Student: How does a small helical binder hold a surface where greasy and aromatic side chains lie among charged ones?

Tutor: It has to cover the nonpolar patches while finding partners for any charges it buries. Our target is an EspG family protein of the ESAT-6 secretion system, from Nocardia. The complexes are computed, and every outcome is judged from those models rather than measured.

Student: Here is the target: MKWEFTPDELMHVWKETGKDRYPYPLEVRSSVRWEDEFQQLVAGIATVYPRGGDPDLTGALRIAADPEYTLTLSGSRRHRIRAYGAFAGNVAVTAVQFPGTTTDFDGKFVIQMGSPAIVPKIFLQILGELPKGTRPPLVESVDRLRDTYEVWNGGKPQPADRMRRLLKAPRAGSGFLEARHRLRAPDPPPPRYLSWFDIVDDGRYIYRHRYQDFHIDPISHAELRDEIDRLIGSAPVQI

And the starting minibinder, which meets it mainly through its second and third helices: KEKKEFKREFLFLSFLFSAFAGSLSKEQKEHIQSRLIVFILFFGGDNMSPNEIEFFISVVRRLQRYILEAAKKK

Predicted starting complex, target first:
């Protein structure tokens, strides 16, 4: 199932959830400045989208507002990437915010509901297929990365210099997936991440913190799919 | 411009982390510290586009909120 909304339409339909915030990384803003203008606009919207008028949309909004776990995709390319995935039982909902034509905030929102498999499928479509990066894996001690930042070096080579040189290359994009688990428990664990960047005329890389080390590794599209599945599979819910 | 805003937001994040460290679990502190390294590394490369800087500002603000919400539960 699929719905498309303007920002003002989404603001209106979201009211039935009773939540005063939209899920990260979505940024929902009205097309009008004043509350009176918005109320006049909503009167027309409410005719097309009456509260509770679509039971499937009500179900999708309920999952989006109160999921068991989430996966989000956020980043920067030519435009901001803002995608939200919510899971409850054997159902999932995605909300993708598209870039606007005039501003970053006047683009449409696409909401979809289906099996849990729709989330990684849609997010991989957003990420697109890029080749594996051609540069070798890099590992550096977290302590050395902190020390290097706090001390200015007169251009001498250091173990961290290889990572700095890699990150000086032009990037086509960067971002991360964020997984939040056990959201209905009283004390959910902190988020987990799969973080990526793309180098122009090269390919895709991931980066992660492992104990005392920081890693940057090239990654293929197939490996990225597997890593996304692992990030989701840390949730307590079966596929 | 965008760099100045990032530095301001990053300094505020650092202040919040220091001020509310006593209200955070060990796991929460490690999470925040791990994300701080990312900011240091990417800004140390000095090769961020305006769009990328704006994205990282949004990430810093989300982490500020994470600290404030964790502190409110105490």
């Amino acid at each position: 199932m699929k719905w498309e909304f303007t920002p003002d339409e989404l603001m209106h339909v979201w009211k039935e959830t009773g939540k005063d915030r939209y899920p990260y990384p979505l940024e929902v803003r009205s097309s009008v400045r004043w509350e009176d203008e918005f109320q006049q606009l909503v009167a027309g919207i409410a005719t097309v989208y009456p509260r509770g008028g679509d039971p499937d949309l009500t179900g999708a909004l309920r999952i989006a507002a109160d999921p068991e776990y989430t996966l989000t995709l956020s980043g920067s390319r030519r435009h901001r990437i803002r995608a939200y995935g919510a899971f409850a039982g054997n159902v999932a909902v995605t909300a993708v915010q598209f870039p606007g034509t005039t501003t970053d905030f006047d683009g449409k929102f696409v909401i979809q509901m289906g099996s849990p498999a729709i989330v990684p499928k849609i997010f991989l479509q957003i990420l697109g297929e890029l080749p594996k990066g051609t540069r070798p894996p890099l590992v550096e001690s977290v302590d050395r990365l902190r020390d290097t930042y706090e001390v200015w070096n007169g251009g001498k080579p250091q173990p961290a210099d290889r990572m700095r040189r890699l990150l000086k290359a032009p990037r086509a994009g960067s971002g991360f997936l964020e997984a939040r688990h056990r959201l209905r428990a009283p004390d959910p664990p902190p988020p987990r991440y799969l973080s990526w960047f793309d180098i122009v005329d090269d390919g895709r890389y991931i980066y992660r913190h492992r104990y005392q080390d920081f890693h940057i590794d090239p990654i293929s599209h197939a490996e990225l799919r597997d890593e996304i599945d692992r990030l989701i599979g840390s949730a307590p819910v079966q596929i | 411009k965008e760099k100045k805003e990032f530095k301001r937001e990053f300094l505020f994040l650092s202040f919040l982390f220091s001020a509310f460290a006593g209200s955070l679990s060990k796991e929460q502190k490690e999470h925040i510290q791990s994300r701080l390294i990312v900011f240091i590394l990417f800004f140390g490369g000095d090769n961020m586009s305006p769009n990328e800087i704006e994205f990282f500002i949004s990430v810093v603000r989300r982490l500020q909120r994470y600290i404030l919400e964790a502190a409110k539960k105490k």

What happens when the binder takes Leu41Glu/Glu54Lys?

Tutor: It becomes a far poorer predicted binder, with no reliable docked arrangement. Leu41 nestles against the target's Leu145, Met163 and Phe214, where a carboxylate would probably be costly to bury. Lys54 removes a repulsion from the target's Asp104, but the two effects cannot be separated.

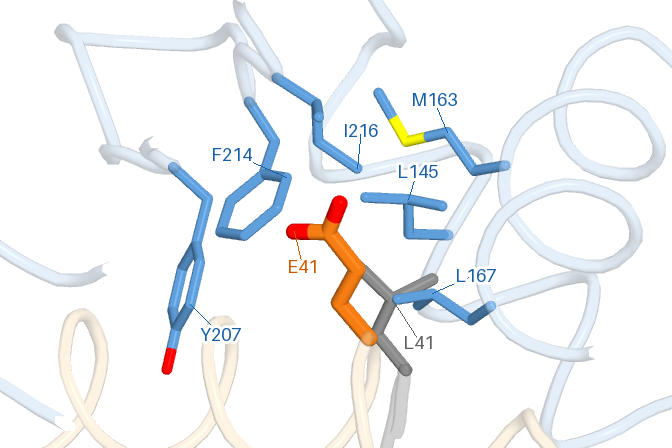
Leu41Glu laid onto the earlier pose near target Leu145, Met163 and Phe214, with the old side chain gray, the new orange and target residues blue. The close-ups each come from a single predicted structure, whose polar contacts are dashed; the discussion ignores those that don't recur across predictions.

Student: What about Phe55Val/Val59Met?

Tutor: This candidate is predicted to bind more tightly and becomes the running best. Val55 covers less of the target than phenylalanine does, but keeps Gly75, Arg80 and Phe176, while Met59 reaches beyond Phe176 to Tyr193. The binder's Val38 and Phe56 also meet Phe176. Better packing around that ring may outweigh the hydrogen bonds lost to target Ser76 and Arg78.

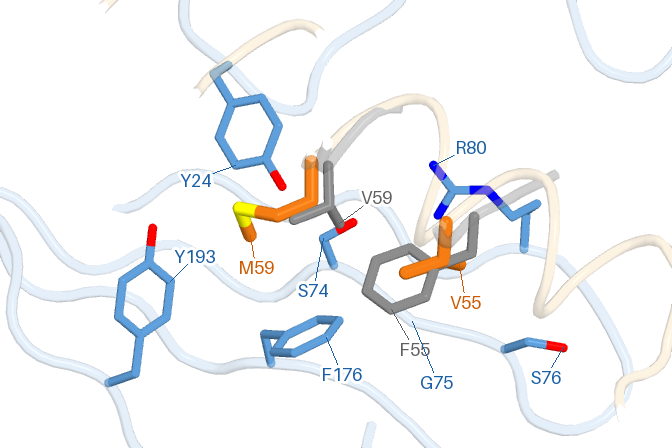
Phe55Val/Val59Met with target Gly75, Arg80, Phe176 and Tyr193.

Student: And His31Gln/Ile40Val on that background?

Tutor: Predicted binding is about the same, so the running best stays. Gln31 keeps the target's Pro190 but trades Pro191 and Tyr193 for Arg192. Val40 touches target Tyr149 just as isoleucine does.

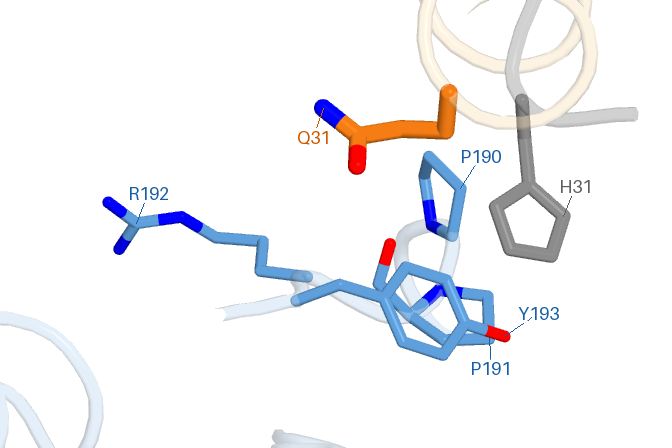
His31Gln beside target Pro190, Pro191, Arg192 and Tyr193.

Student: How does His31Tyr/Phe42Met fare?

Tutor: The prediction hardly moves, and neither substitution is kept. Tyr31 adds a hydrogen bond to target Glu178, while Met42 retains target Arg171 and Tyr207 but lets go of Leu167. Gain and loss may cancel.

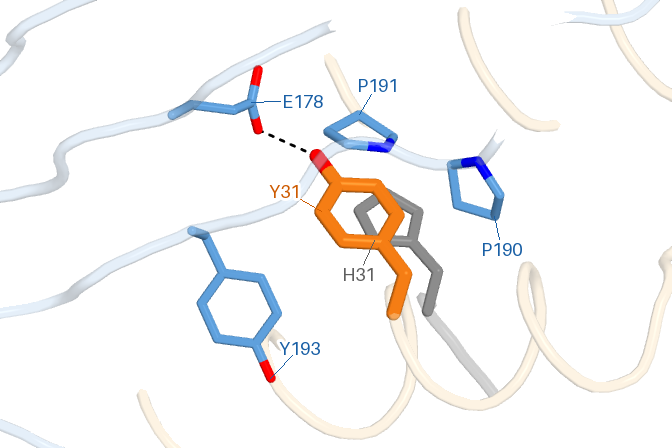
His31Tyr with target Glu178, Pro190, Pro191 and Tyr193.

Student: What does Glu27Phe/Gly45Leu do?

Tutor: It leaves predicted binding essentially unchanged and is set aside. Phe27 rests on target Pro190, as glutamate does. Leu45 reaches target Leu167, where glycine offers almost nothing, but the binder's Phe42 loses contact with target Arg171.

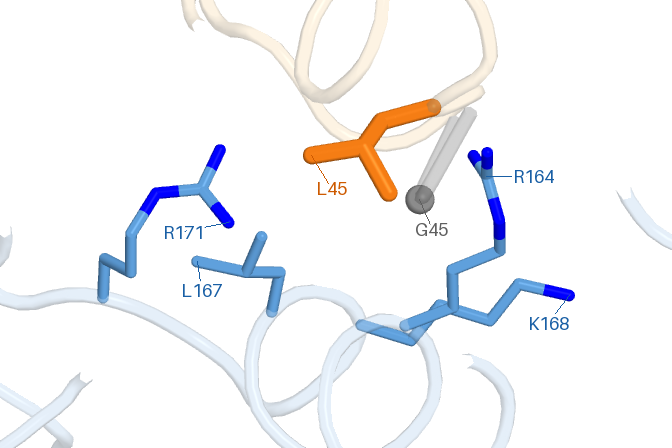
Gly45Leu near target Arg164, Leu167, Lys168 and Arg171.

Student: Take Arg35Lys/Arg62Ala.

Tutor: That candidate is predicted to bind much more weakly. Lys35 preserves the contact with target Tyr193. Ala62 still touches target Tyr24 but cannot replace arginine's salt bridge to Glu178. Leaving that carboxylate unpartnered is a plausible cause, and the binder's Val38 and Phe56 also slip off target Phe176.

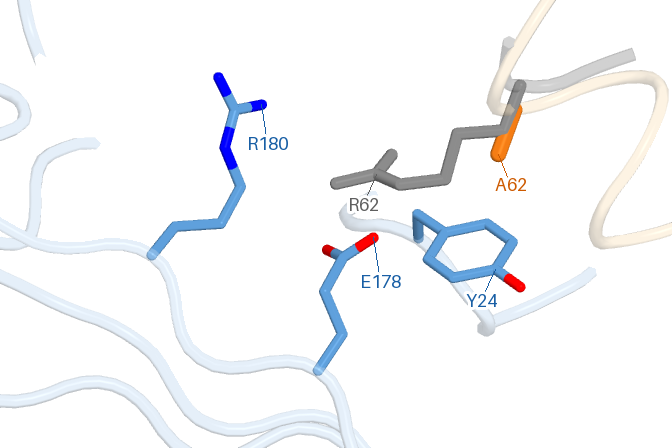
Arg62Ala facing target Tyr24, Glu178 and Arg180.

Student: And Phe43Ser/Arg62Leu?

Tutor: This is a much poorer predicted binder than the running best. Leu62 only grazes target Tyr24 and Phe176, with nothing to offer Glu178. Ser43 also gives up most of phenylalanine's contact with target Trp152, so either substitution could be responsible.

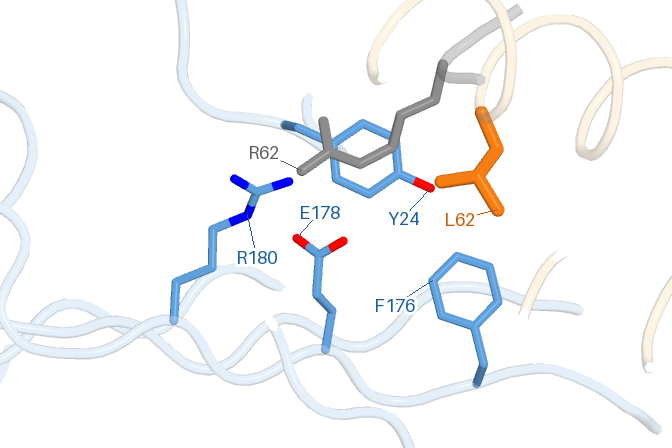
Arg62Leu among target Tyr24, Phe176, Glu178 and Arg180.

Student: What comes of Arg35Tyr/Asn47Ile?

Tutor: The model predicts far weaker binding. Tyr35 adds target Phe176 to its Tyr193 contact. However, Asn47, in the binder's connecting loop, hydrogen-bonds to the target backbone at Lys168 and Ala169, whereas Ile47 merely leans on Ala169 and Pro170. A hydrocarbon side chain cannot satisfy backbone polar groups, which may explain the drop.

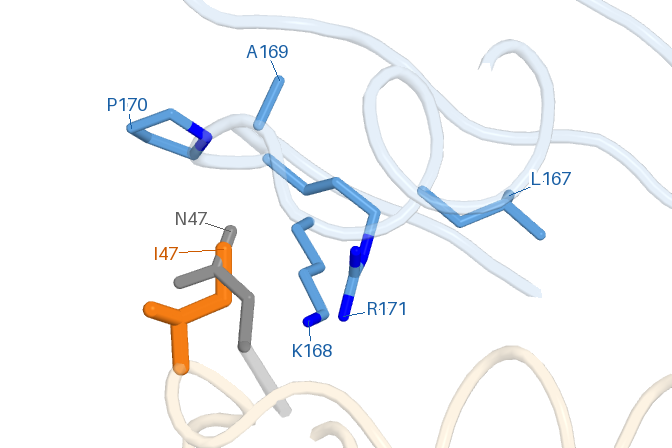
Asn47Ile along the target stretch from Leu167 to Arg171.

Student: How about Glu52Gln/Arg65Phe?

Tutor: The pair gives a far poorer predicted binder. Glu52 forms a salt bridge with target Arg171 and a hydrogen bond with Ser174; glutamine, similar in shape but neutral, keeps neither. Phe65 escapes arginine's repulsion from target Arg21 but finds no lasting contact. The missing charge at 52 is a likely contributor.

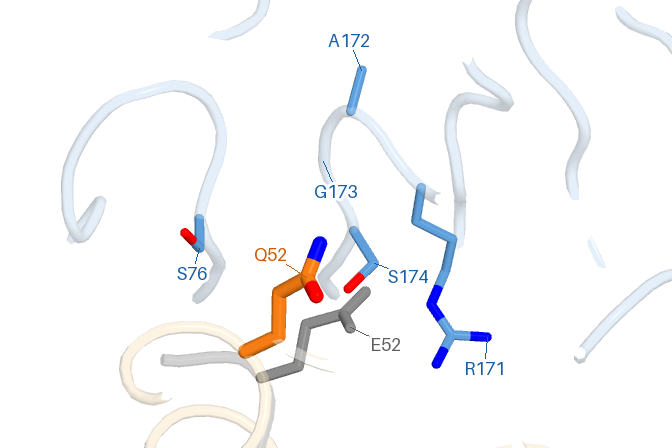
Glu52Gln near target Ser76, Arg171 and Ser174.

Student: What is the verdict on Ile40Glu/Arg62His?

Tutor: It is a better predicted binder, and both substitutions enter the running best. Position 40 exchanges contact with target Tyr149 for a salt bridge to Arg146. His62 stays against target Tyr24 and hydrogen-bonds to Glu178, without placing arginine's positive charge near Arg180. The binder's Asn47 also gains hydrogen bonds to target Leu167 and Arg171. Both substitutions look chemically suitable, but neither earns the credit alone.

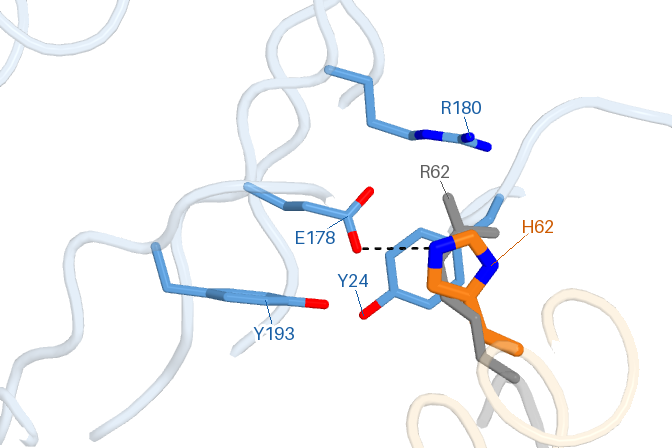
Arg62His with target Tyr24, Glu178, Arg180 and Tyr193.

Student: From there, what about Ile37Val/Lys74Arg?

Tutor: Predicted binding holds level, so neither is adopted. Val37 keeps isoleucine's contact with target Val142 and adds His209, while position 74 stays clear of the target. The binder's Glu54 loses its salt bridges to target Arg80 and Arg82, along with a repulsion from target Glu27, at no evident net cost.

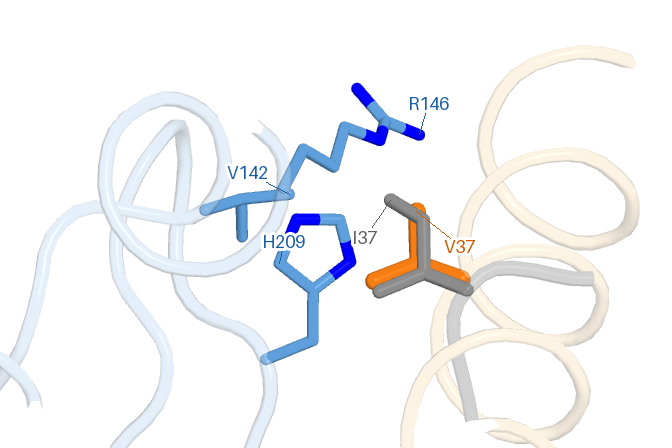
Ile37Val beside target Val142, Arg146 and His209.

Student: And Glu52Tyr/His62Tyr?

Tutor: Binding is predicted to be much weaker. Tyr62 retains the contact with target Tyr24 and the hydrogen bond to Glu178. Tyr52 hydrogen-bonds to the target backbone from Arg171 to Gly173, but the salt bridge goes, as do the bonds from binder Asn47 to target Leu167 and Arg171. The new contacts apparently cannot replace that network, though Tyr62's bulk may matter too.

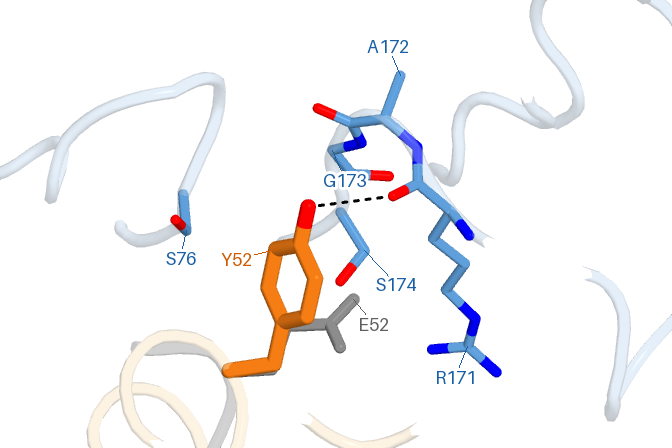
Glu52Tyr against target Ser76 and Arg171 through Ser174.

Student: What does Gln28Tyr/Glu52Gln give?

Tutor: A poorer predicted binder. Tyr28 engages the target far more than glutamine does, lying against Pro189 and Pro190 and hydrogen-bonding to nearby backbone. Gln52 again loses the links to target Arg171 and Ser174. Three different pairings that remove Glu52 all fare worse, which suggests its charge matters.

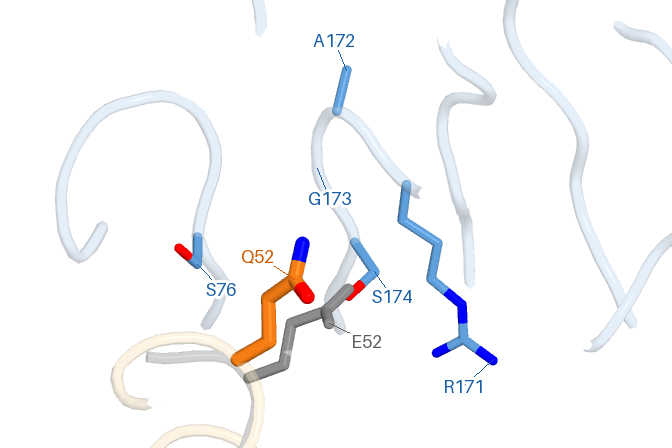
Glu52Gln with target Ser76, Arg171, Gly173 and Ser174.

Student: How does Gln28Glu/His31Tyr compare?

Tutor: It is about level in predicted binding, so the running best stands. Tyr31 again hydrogen-bonds to target Glu178, but the binder's Met59 loses target Tyr193. Glu28 settles against target Pro190 while approaching the like-charged Asp187.

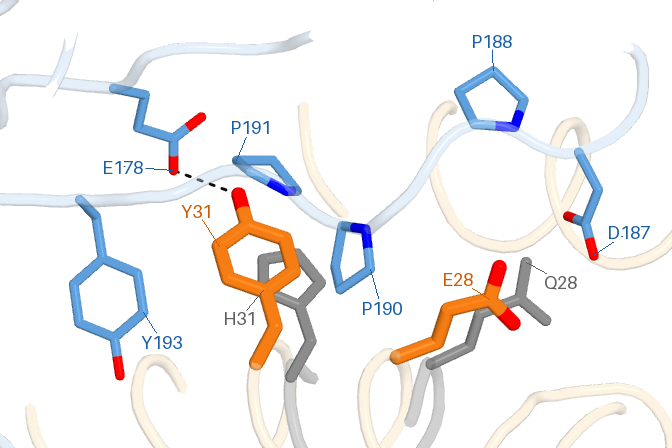
Gln28Glu/His31Tyr near target Glu178, Asp187, Pro190 and Tyr193.

Student: And Glu27Arg/Lys73Leu?

Tutor: No real change is predicted, and they are not carried forward. Arg27 touches target Pro190 despite the reversed charge. Leu73 drops lysine's hydrogen bond to the backbone of target Pro186, which therefore seems dispensable.

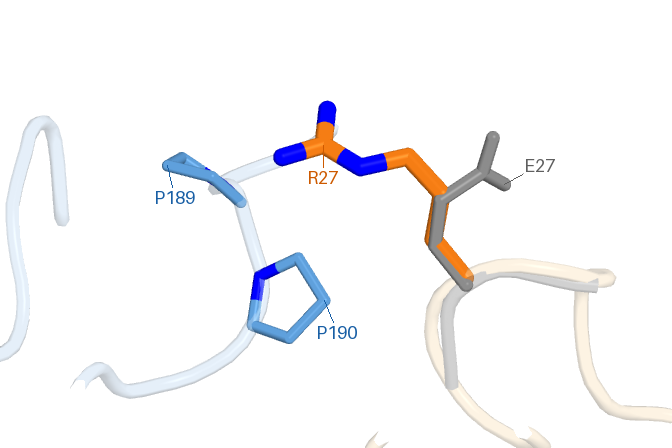
Glu27Arg beside target Pro189 and Pro190.

Student: What about Gly45Glu/Met59Leu?

Tutor: The candidate is predicted to bind about as well as the running best, which stays. Glu45 adds contact with target Leu167 and Lys168 but no salt bridge. Leu59 spans target Phe176 and Tyr193 as methionine does.

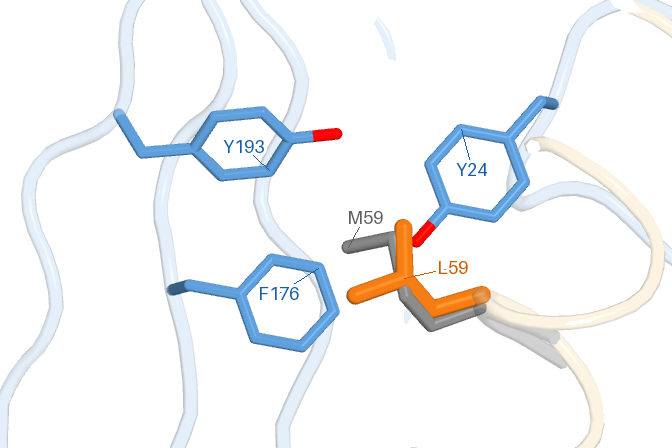
Met59Leu with target Tyr24, Phe176 and Tyr193.

Student: Which design comes out best overall?

Tutor: The one carrying Ile40Glu/Phe55Val/Val59Met/Arg62His, a far better predicted binder than the start, with a confidently modelled interface: KEKKEFKREFLFLSFLFSAFAGSLSKEQKEHIQSRLIVFELFFGGDNMSPNEIEVFISMVRHLQRYILEAAKKK

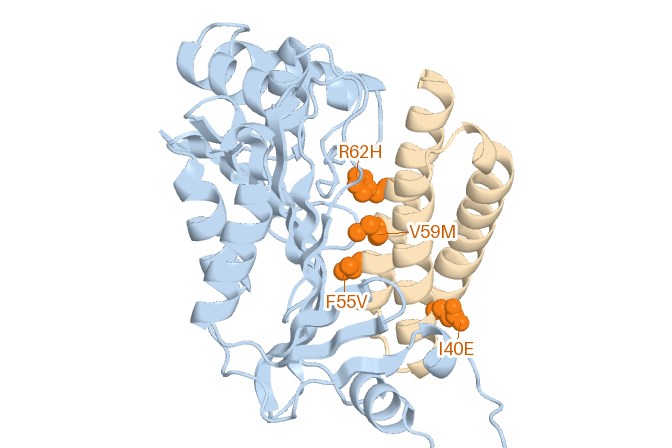
The final complex, with the target pale blue, the binder pale orange and side chains differing from the start as orange spheres.

Student: So what does this target want from a binder?

Tutor: The substitutions come in pairs, so single-position lessons are inferences. The predictions favor a nonpolar core: binder Leu41 against target Leu145 and Phe214, Phe42 against Leu167 and Tyr207, and Val55 with methionine or leucine at 59 around Phe176.

Around that core, they favor matched polar groups: binder Glu52 for target Arg171, Asn47 for the neighboring backbone, Glu40 for Arg146, and histidine at 62 for Glu178. Binder positions 27, 31 and 45 appear tolerant, and extra contacts there bring no clear gain. The predictions argue against burying a charge at 41, neutralizing 52, or putting purely nonpolar side chains at 47 or 62.